Side-chain replacements in a nanobody against a GreA/GreB family elongation factor

The target is a GreA/GreB family elongation factor from Bacteroidota.

Target sequence: MNNLKNQVVLSQEDYNLLTKHVKPTENNDNTMSLAYELGRAKILPQAEIPKDRVKINSVVEIKDLDTNIKTVLTIVPPEQADIKQQKISVLTPIGSALIGFKENDQVEWKMPAGLKKYKIIKVN

Starting nanobody, numbered sequentially rather than by an antibody scheme: QVQLVESGGGLVQPGGSLRLSCAASGFDLDDYYMTWVRQAPGKGPEWIAVILLDLPLTRTDSTKGRFTISRDNAKNTLYLQMTSLKPEDTALYYCAKIKETDEDYRIDYRGPGTQVTVSS

Modelled complex:
């Protein structure tokens, strides 16, 4: 459950893109939100972002911890979403749950159909 | 013109099974997130599951693995396989096309639904 144990690390470029859509907050009324994650994120130059961090354009393998089903998704800006190519907008709940986290992090996110837990298996 | 038409509902005894179908026209199912939602009398809508391609993204605790969302892209049809049905599963079930919004999924278009009644 506790995403707060995991550090969120973003490039300045990704941070800027995300904040065009979502205003960061330090208000902890809803810590399971992109606004909260942006407010607590560590911002680094692009060259300093570890390769195992989920970035915009990362190809990410995740495991659903309830079902053990694995899938591969590409995290993209909203205008580049293309479900047939498994390109998922970073602003969707699943994209927001993953951005800025790293391989082996377990993330928990409130989805319309309930609370879901995923494990990040691989970031490319 | 976008259209979603559900079928496969009806009266079923507790413990029974049903397979609901949602035929889509005017768009390709594999271009969108799709969901099944149910609404019981006097209750708000409950999202049963969300699917992206062949990956079920969410499921509710209320179904506890008794329901499986899937689709057949060649037939442009979304399915909900329901097993071990209980009286509390009685509801209007509809499929819906989802649009992306900031941090949320919102229904863009829904079908009229198919009634499922679980009663002895």
């Amino acid at each position: 459950m506790n995403n707060l144990k995991n550090q969120v690390v973003l490039s300045q470029e990704d941070y800027n893109l995300l904040t065009k859509h979502v205003k960061p907050t330090e208000n902890n009324d809803n810590t399971m939100s992109l606004a909260y994650e942006l407010g607590r994120a560590k911002i680094l130059p692009q060259a300093e972002i570890p390769k195992d961090r989920v970035k915009i354009n990362s190809v990410v393998e995740i495991k659903d911890l309830d079902t053990n089903i694995k899938t591969v998704l590409t995290i993209v800006p909203p205008e580049q979403a293309d479900i047939k190519q498994q390109k998922i907008s970073v602003l969707t709940p699943i994209g927001s749950a993953l951005i800025g986290f790293k391989e082996n992090d377990q993330v928990e996110w409130k989805m319309p159909a309930g609370l879901k837990k995923y494990k990040i298996i691989k970031v490319n | 013109q976008v259209q979603l038409v559900e079928s496969g509902g009806g009266l079923v005894q507790p413990g029974g099974s049903l397979r609901l179908s949602c035929a889509a026209s005017g768009f390709d199912l594999d271009d969108y997130y799709m969901t099944w939602v149910r609404q019981a009398p006097g209750k708000g809508p409950e999202w049963i599951a969300v699917i992206l391609l062949d990956l079920p993204l969410t499921r509710t605790d209320s179904t506890k693995g008794r329901f499986t969302i899937s689709r057949d892209n060649a037939k442009n049809t979304l399915y909900l396989q329901m097993t071990s049905l209980k009286p509390e599963d009685t509801a209007l079930y509809y499929c819906a096309k989802i649009k992306e919004t900031d941090e949320d999924y919102r229904i863009d278009y829904r079908g009229p639904g198919t009634q499922v009644t679980v009663s002895s």

All structures and binding effects described here are predicted by computer, not measured in a laboratory.

Variant 1. Binder R59 in CDR2 grazes target A113, and binder D102 in CDR3 grazes target H21 and L91. What do R59W and D102K do?

Prediction: The pair is tolerated, and the starting design stays. W59 only brushes target T67, A113, G114 and K116, K102 remains peripheral, and binder K64 gains a salt bridge to target D66. Both replaced positions may be too loosely engaged for their charges to matter.

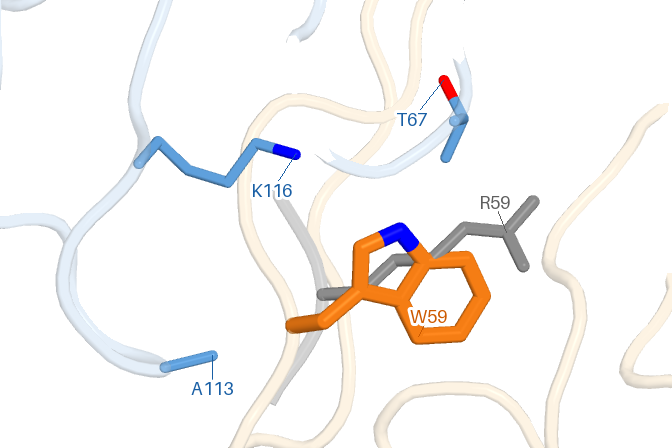
R59W beside target T67, A113 and K116, with the old side chain gray, the new one orange and target residues blue. Here and below, any dashes link polar atoms that lie close in one sampled model; the text counts only contacts that most of the models share.

Variant 2. In CDR2, binder L52 rests against target I83 and I88, and binder L53 against target I83 and Q86. How do L52K and L53I fare?

Prediction: This is a poorer predicted binder and is set aside. It finds no reliable pose. Burying a charged lysine among isoleucines is a plausible cost, though the altered branching at 53 could contribute.

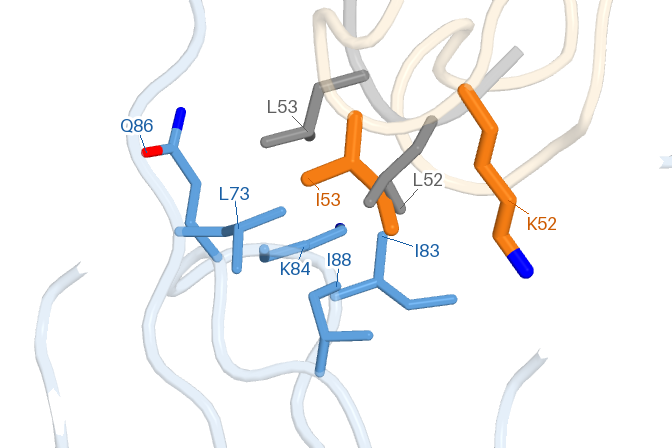
L52K and L53I with target L73, I83, K84, Q86 and I88.

Variant 3. Binder L52 meets target I83 and I88, while binder D102 skims target H21 and L91. What follows from L52I with D102Y?

Prediction: The modelled interaction gets stronger, making this the best design so far. I52 now contacts target I94, and Y102 lies against target L91. Both contacts pair nonpolar surfaces, so either could account for the gain.

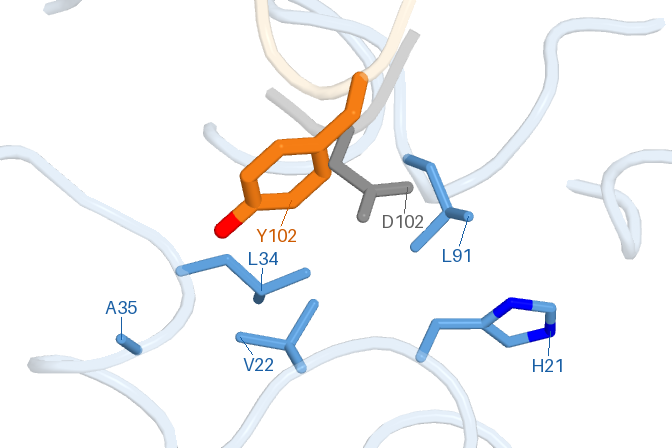
D102Y with target H21, V22, L34, A35 and L91.

Variant 4. Binder L57 in CDR2 lightly contacts target D64, M111, A113, K116 and Y118, and binder E100 in CDR3 leans on target T92. What about L57A and E100N?

Prediction: They are expected to hurt and are dropped. A57 settles against target K116, but N100 loses target T92 and only grazes I83. The shorter reach at 100 may be responsible.

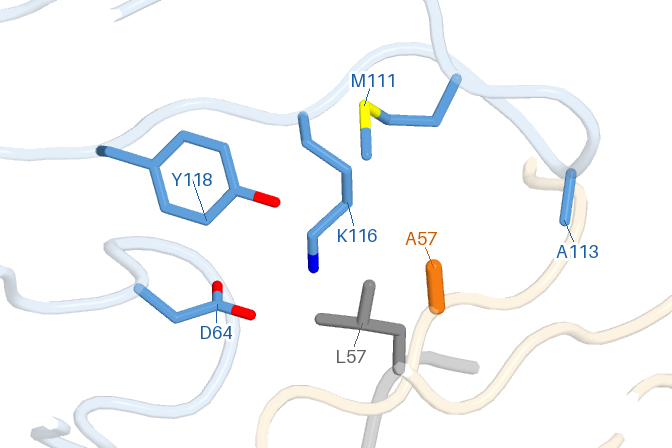
L57A with target D64, M111, A113, K116 and Y118.

Variant 5. Binder Y102 lies against target L91, while binder R106, also in CDR3, has no lasting contact. What do Y102D and R106E change?

Prediction: The variant scores about level with the best design so far, which stays. D102 hardly reaches target L91, E106 remains unengaged, and binder D30 loses its salt bridge to target K84. The tyrosine appears dispensable, hinting that L52I mattered more in variant 3.

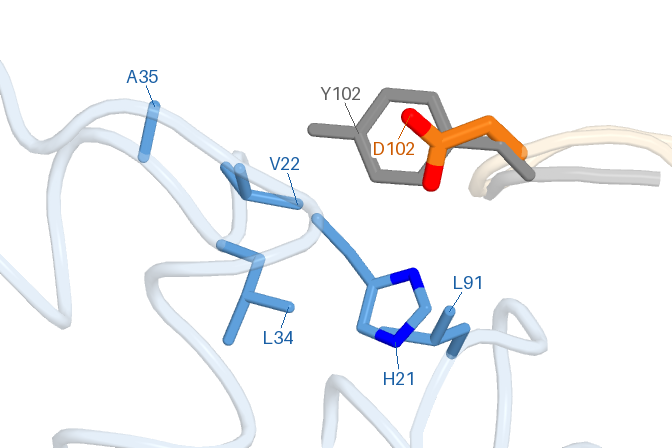
Y102D with target H21, V22, L34, A35 and L91.

Variant 6. Binder D31 in CDR1 forms a salt bridge with target K84. Binder E103 in CDR3 touches target S33 and L34, hydrogen-bonds to the L34 backbone, and pairs its own backbone with that of target L91. How do D31E and E103S compare?

Prediction: They are predicted to be tolerated but are not kept. E31 touches target K84 without the salt bridge, S103 merely brushes target P93, and binder L55 gains contact with target Y118. The lost polar bonds may be worth little, or the new contact may compensate.

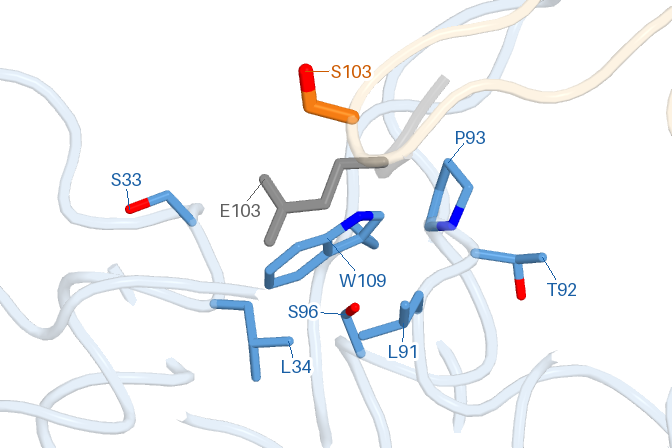
E103S with target S33, L34, L91, T92 and P93.

Variant 7. Binder R59 now touches target A113 and hydrogen-bonds to its backbone, while binder E100 meets target T92. What happens with R59Y and E100Y?

Prediction: The variant scores far below the best design so far and is discarded. No dependable pose emerges. Since position 59 accepted tryptophan earlier, crowding by the ring at 100 is the likelier cause.

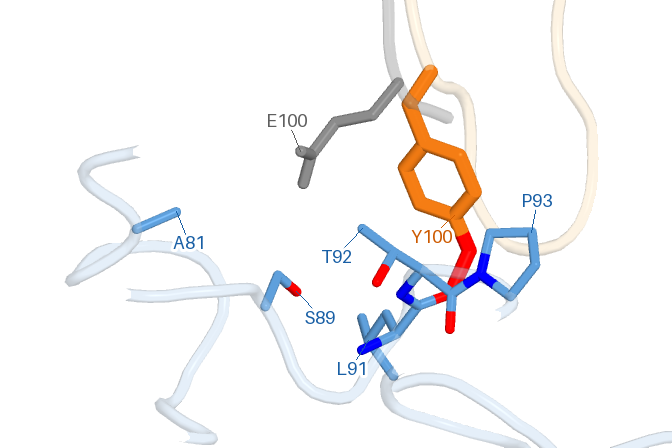
E100Y with target A81, S89, L91, T92 and P93.

Variant 8. Binder L53 nestles among target L73, I83, Q86 and I88, and binder L57 skims the patch around target K116. What is the effect of L53R and L57Y?

Prediction: The modelled interaction gets weaker, and neither is kept. R53 contacts target I83 and K84, Y57 has no stable partner, and the salt bridge from binder D30 to target K84 disappears. Arginine probably suits the nonpolar patch poorly and brings positive charge near a lysine.

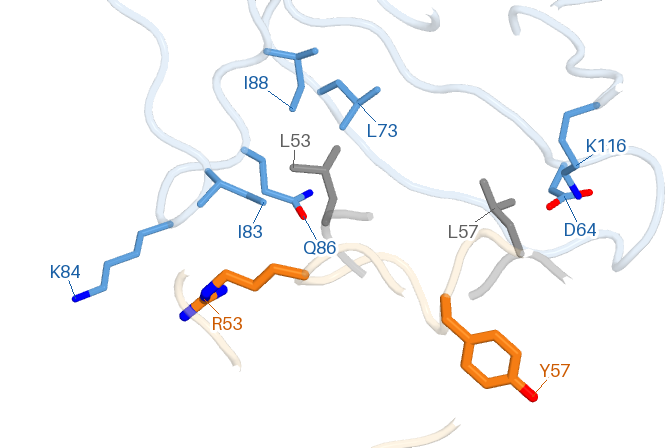
L53R and L57Y with target D64, L73, I83, K84, Q86, I88 and K116.

Variant 9. Binder D31 pairs with target K84, and binder L55 in CDR2 covers target I69 and T71. How do D31I and L55E fare?

Prediction: They are expected to hurt greatly and are rejected. The pose is uncertain, but removing a salt bridge and placing a charge against target I69 could both be costly.

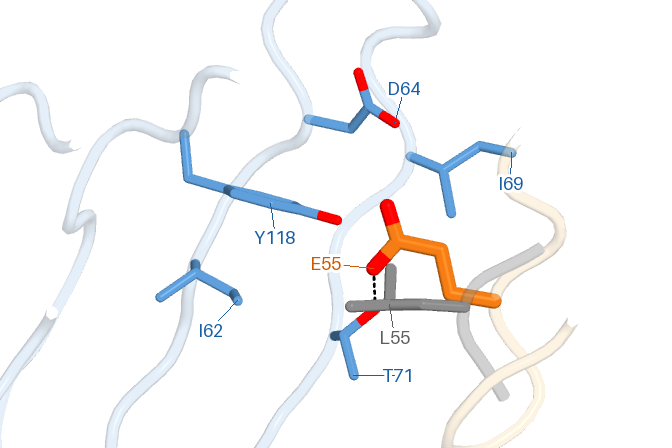
L55E with target I62, D64, I69, T71 and Y118.

Variant 10. Binder V50 in CDR2 grazes target P112 and A113, and binder Y105 in CDR3 sits against target P93 and P112. What do V50A and Y105D do?

Prediction: This is a much poorer predicted binder and is dropped. It has no convincing pose. Aromatic rings stack well on prolines, an interaction aspartate presumably forfeits, although V50A may share the blame.

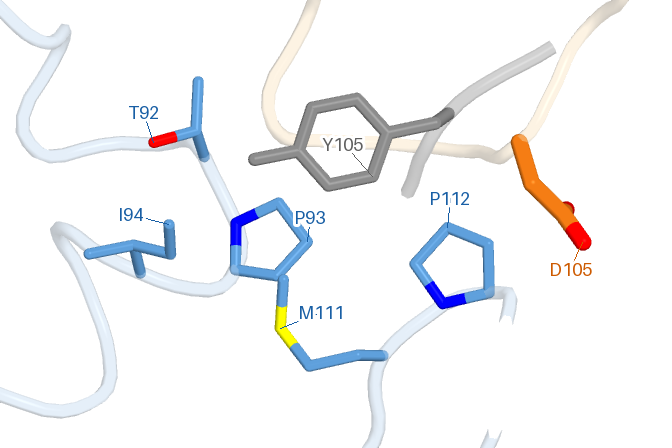
Y105D, overlaid on the earlier design's pose, with target T92, P93, I94, M111 and P112.

Variant 11. Binder D30 in CDR1 forms a salt bridge with target K84, and binder Y105 contacts target P93 and P112. What about D30R with Y105M?

Prediction: The pair is predicted to be severely damaging and is discarded. No reliable pose is found. Arginine may repel target K84, and flexible methionine may be a poor substitute for a flat ring.

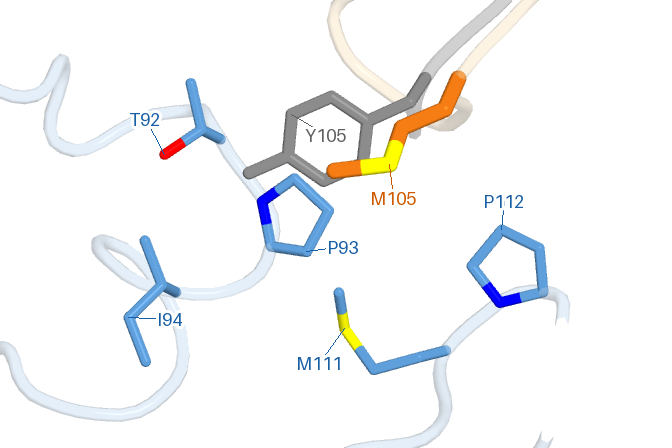
Y105M with target T92, P93, I94, M111 and P112.

Variant 12. Binder R59 touches and hydrogen-bonds to target A113, while binder D104 in CDR3 brushes target P93. What follows from R59V and D104E?

Prediction: The modelled interaction is about unchanged, so the best design so far stands. V59 retains contact with target A113, E104 stays marginal, and binder P56 loses target I69. The arginine's hydrogen bond seems unnecessary.

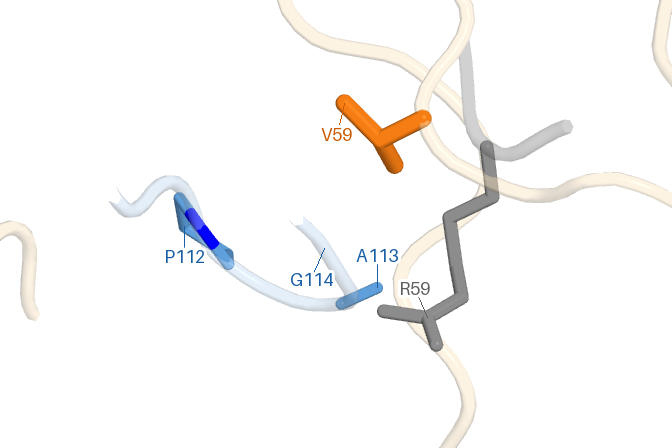
R59V with target P112, A113 and G114.

Variant 13. Binder D31 pairs with target K84, and binder I52 presses on target I94. How do D31M and I52G compare?

Prediction: The variant scores far below the best design so far and is set aside. Its pose is unresolved. Glycine could leave a cavity and loosen CDR2, while methionine cannot form the salt bridge.

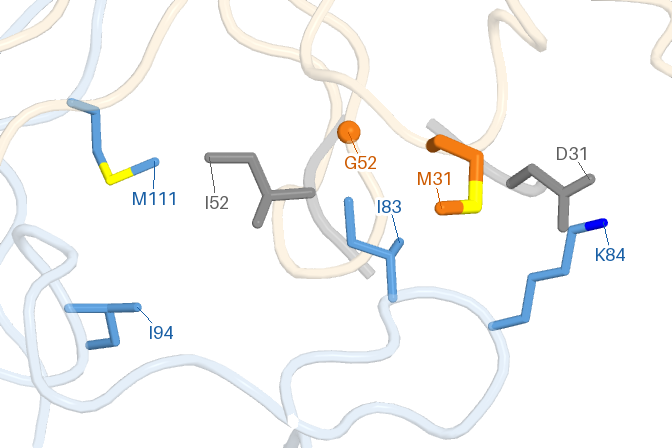
D31M and I52G with target I83, K84, I94 and M111.

Variant 14. Binder I52 contacts target I94, and binder E103 engages target S33, L34 and L91. What happens with I52L and E103G?

Prediction: They are expected to hurt and are not kept. No trustworthy pose results. Serine was tolerated at 103, so this fits a preference for isoleucine at 52, though glycine might also make CDR3 too flexible.

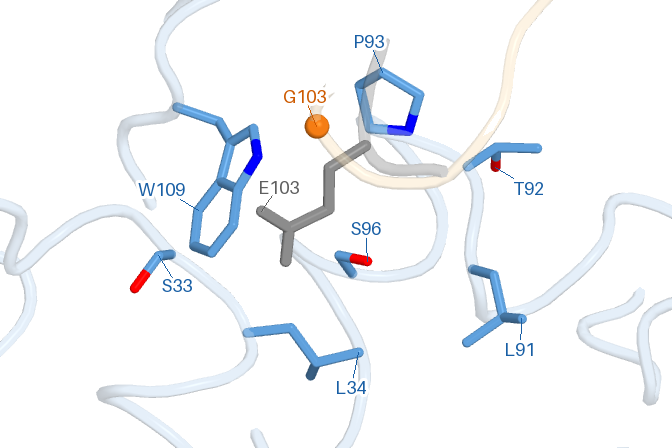
E103G with target S33, L34, L91, T92 and P93.

Variant 15. Binder D54 in CDR2 hydrogen-bonds to target T71 and Q86, and binder L57 loosely borders target K116 and its neighbors. What do D54N and L57S change?

Prediction: This is a better predicted binder and becomes the best design so far. N54 keeps the bond to target Q86, and S57 rests against target K116. Binder L53 trades target Q86 for I94 and a backbone hydrogen bond to T71, while binder I52 gains target P112. Binder D30 loses its salt bridge. A neutral 54 and smaller 57 may together let CDR2 seat more closely.

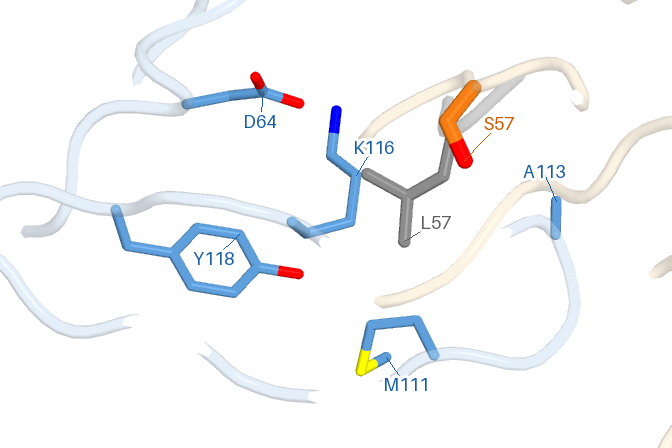
L57S with target D64, M111, A113, K116 and Y118.

Variant 16. Binder R59 rests on target A113, and binder E100 on target T92. What is the effect of R59F and E100V?

Prediction: They are predicted to be tolerated, without displacing the best design so far. F59 spreads over target M111, P112 and A113, and V100 retains target T92. Binder D28 and D30 gain salt bridges to target K84, but binder D31, V50 and I52 lose contacts, so the changes may cancel. Position 100 apparently needs no charge.

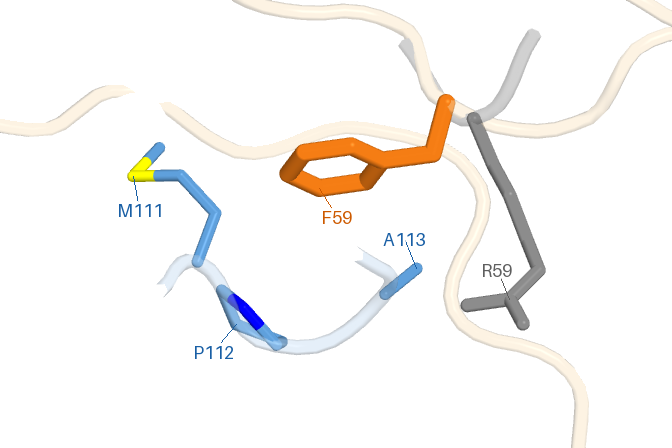
R59F with target M111, P112 and A113.

Variant 17. Binder I52 now lies against target M111 and P112, and binder R59 against target A113. How do I52W and R59T fare?

Prediction: The modelled interaction gets much weaker, and both are dropped. W52 reaches target L73, I94 and M111, and T59 hydrogen-bonds to the backbone of target A113 and G114. However, binder L53 loses target I88 and its bond to T71. Since 59 accepts varied residues, the bulky tryptophan probably dislodges its neighbor.

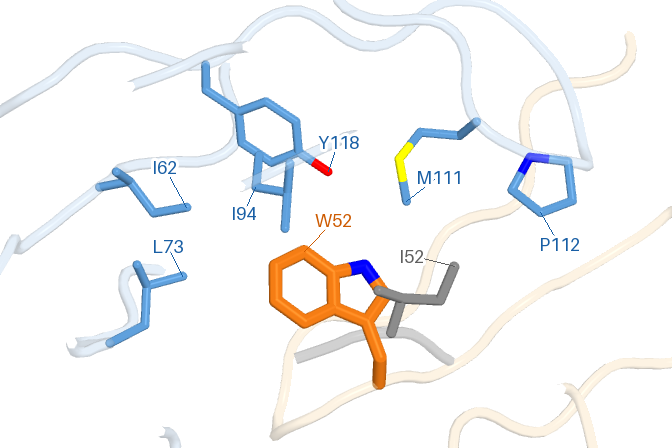
I52W with target I62, L73, I94, M111, P112 and Y118.

Variant 18. Binder Y32 in CDR1 grazes target I83, and binder T58 in CDR2 grazes target A113. What do Y32A and T58V do?

Prediction: The pair is expected to help and is carried forward. A32 and V58 make the same faint contacts, and binder D31 comes near the like-charged target D82. These contacts do not explain the gain.

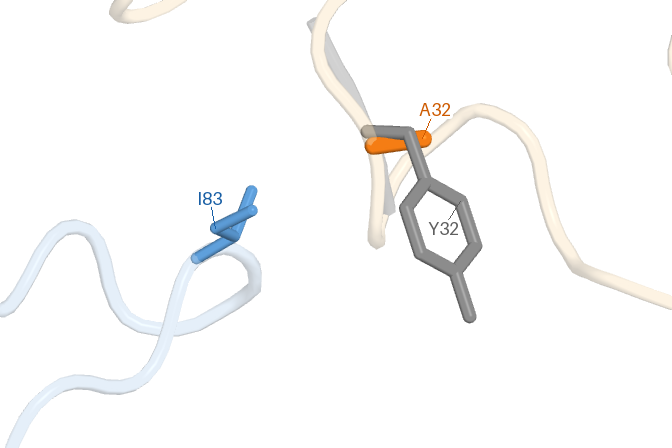
Y32A with target I83.

The best design overall carries Y32A, L52I, D54N, L57S, T58V and D102Y. It is a far better predicted binder than the start, with moderate confidence in its modelled interface.

Final sequence: QVQLVESGGGLVQPGGSLRLSCAASGFDLDDAYMTWVRQAPGKGPEWIAVIILNLPSVRTDSTKGRFTISRDNAKNTLYLQMTSLKPEDTALYYCAKIKETYEDYRIDYRGPGTQVTVSS

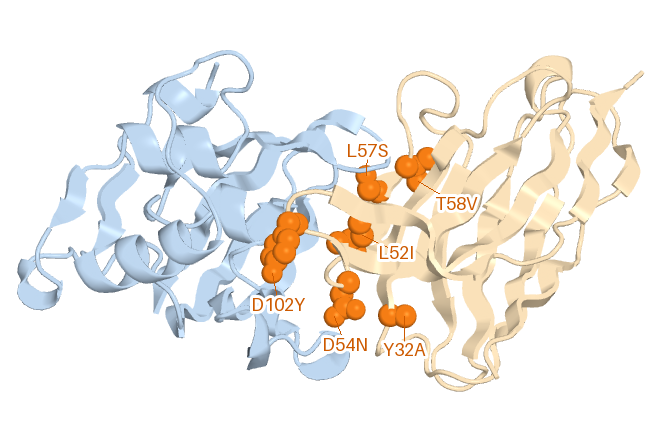
The whole final complex, with the target pale blue, the binder pale orange and side chains that differ from the start as orange spheres.

The predictions favor a binder built around a nonpolar CDR2: isoleucine at 52 against target M111 and P112, leucine at 53 against target L73, I88 and I94, and L55 and P56 over target I69. They favor asparagine at 54, bonded to target Q86, together with serine at 57. Around this core, they favor tyrosine at 105 against target P93 and P112, acidic residues at 30 and 31 near target K84, and glutamate or valine at 100 against target T92. Alanine at 32 with valine at 58 is preferred for unclear reasons, while binder positions 59 and 102 appear permissive.

Because replacements came in pairs, blame for any one is an inference. Still, the predictions argue against charge at binder 52, 53 or 55, glycine or tryptophan at 52, tyrosine at 100, losing the ring at 105, and replacing the acids facing target K84 with basic or nonpolar side chains.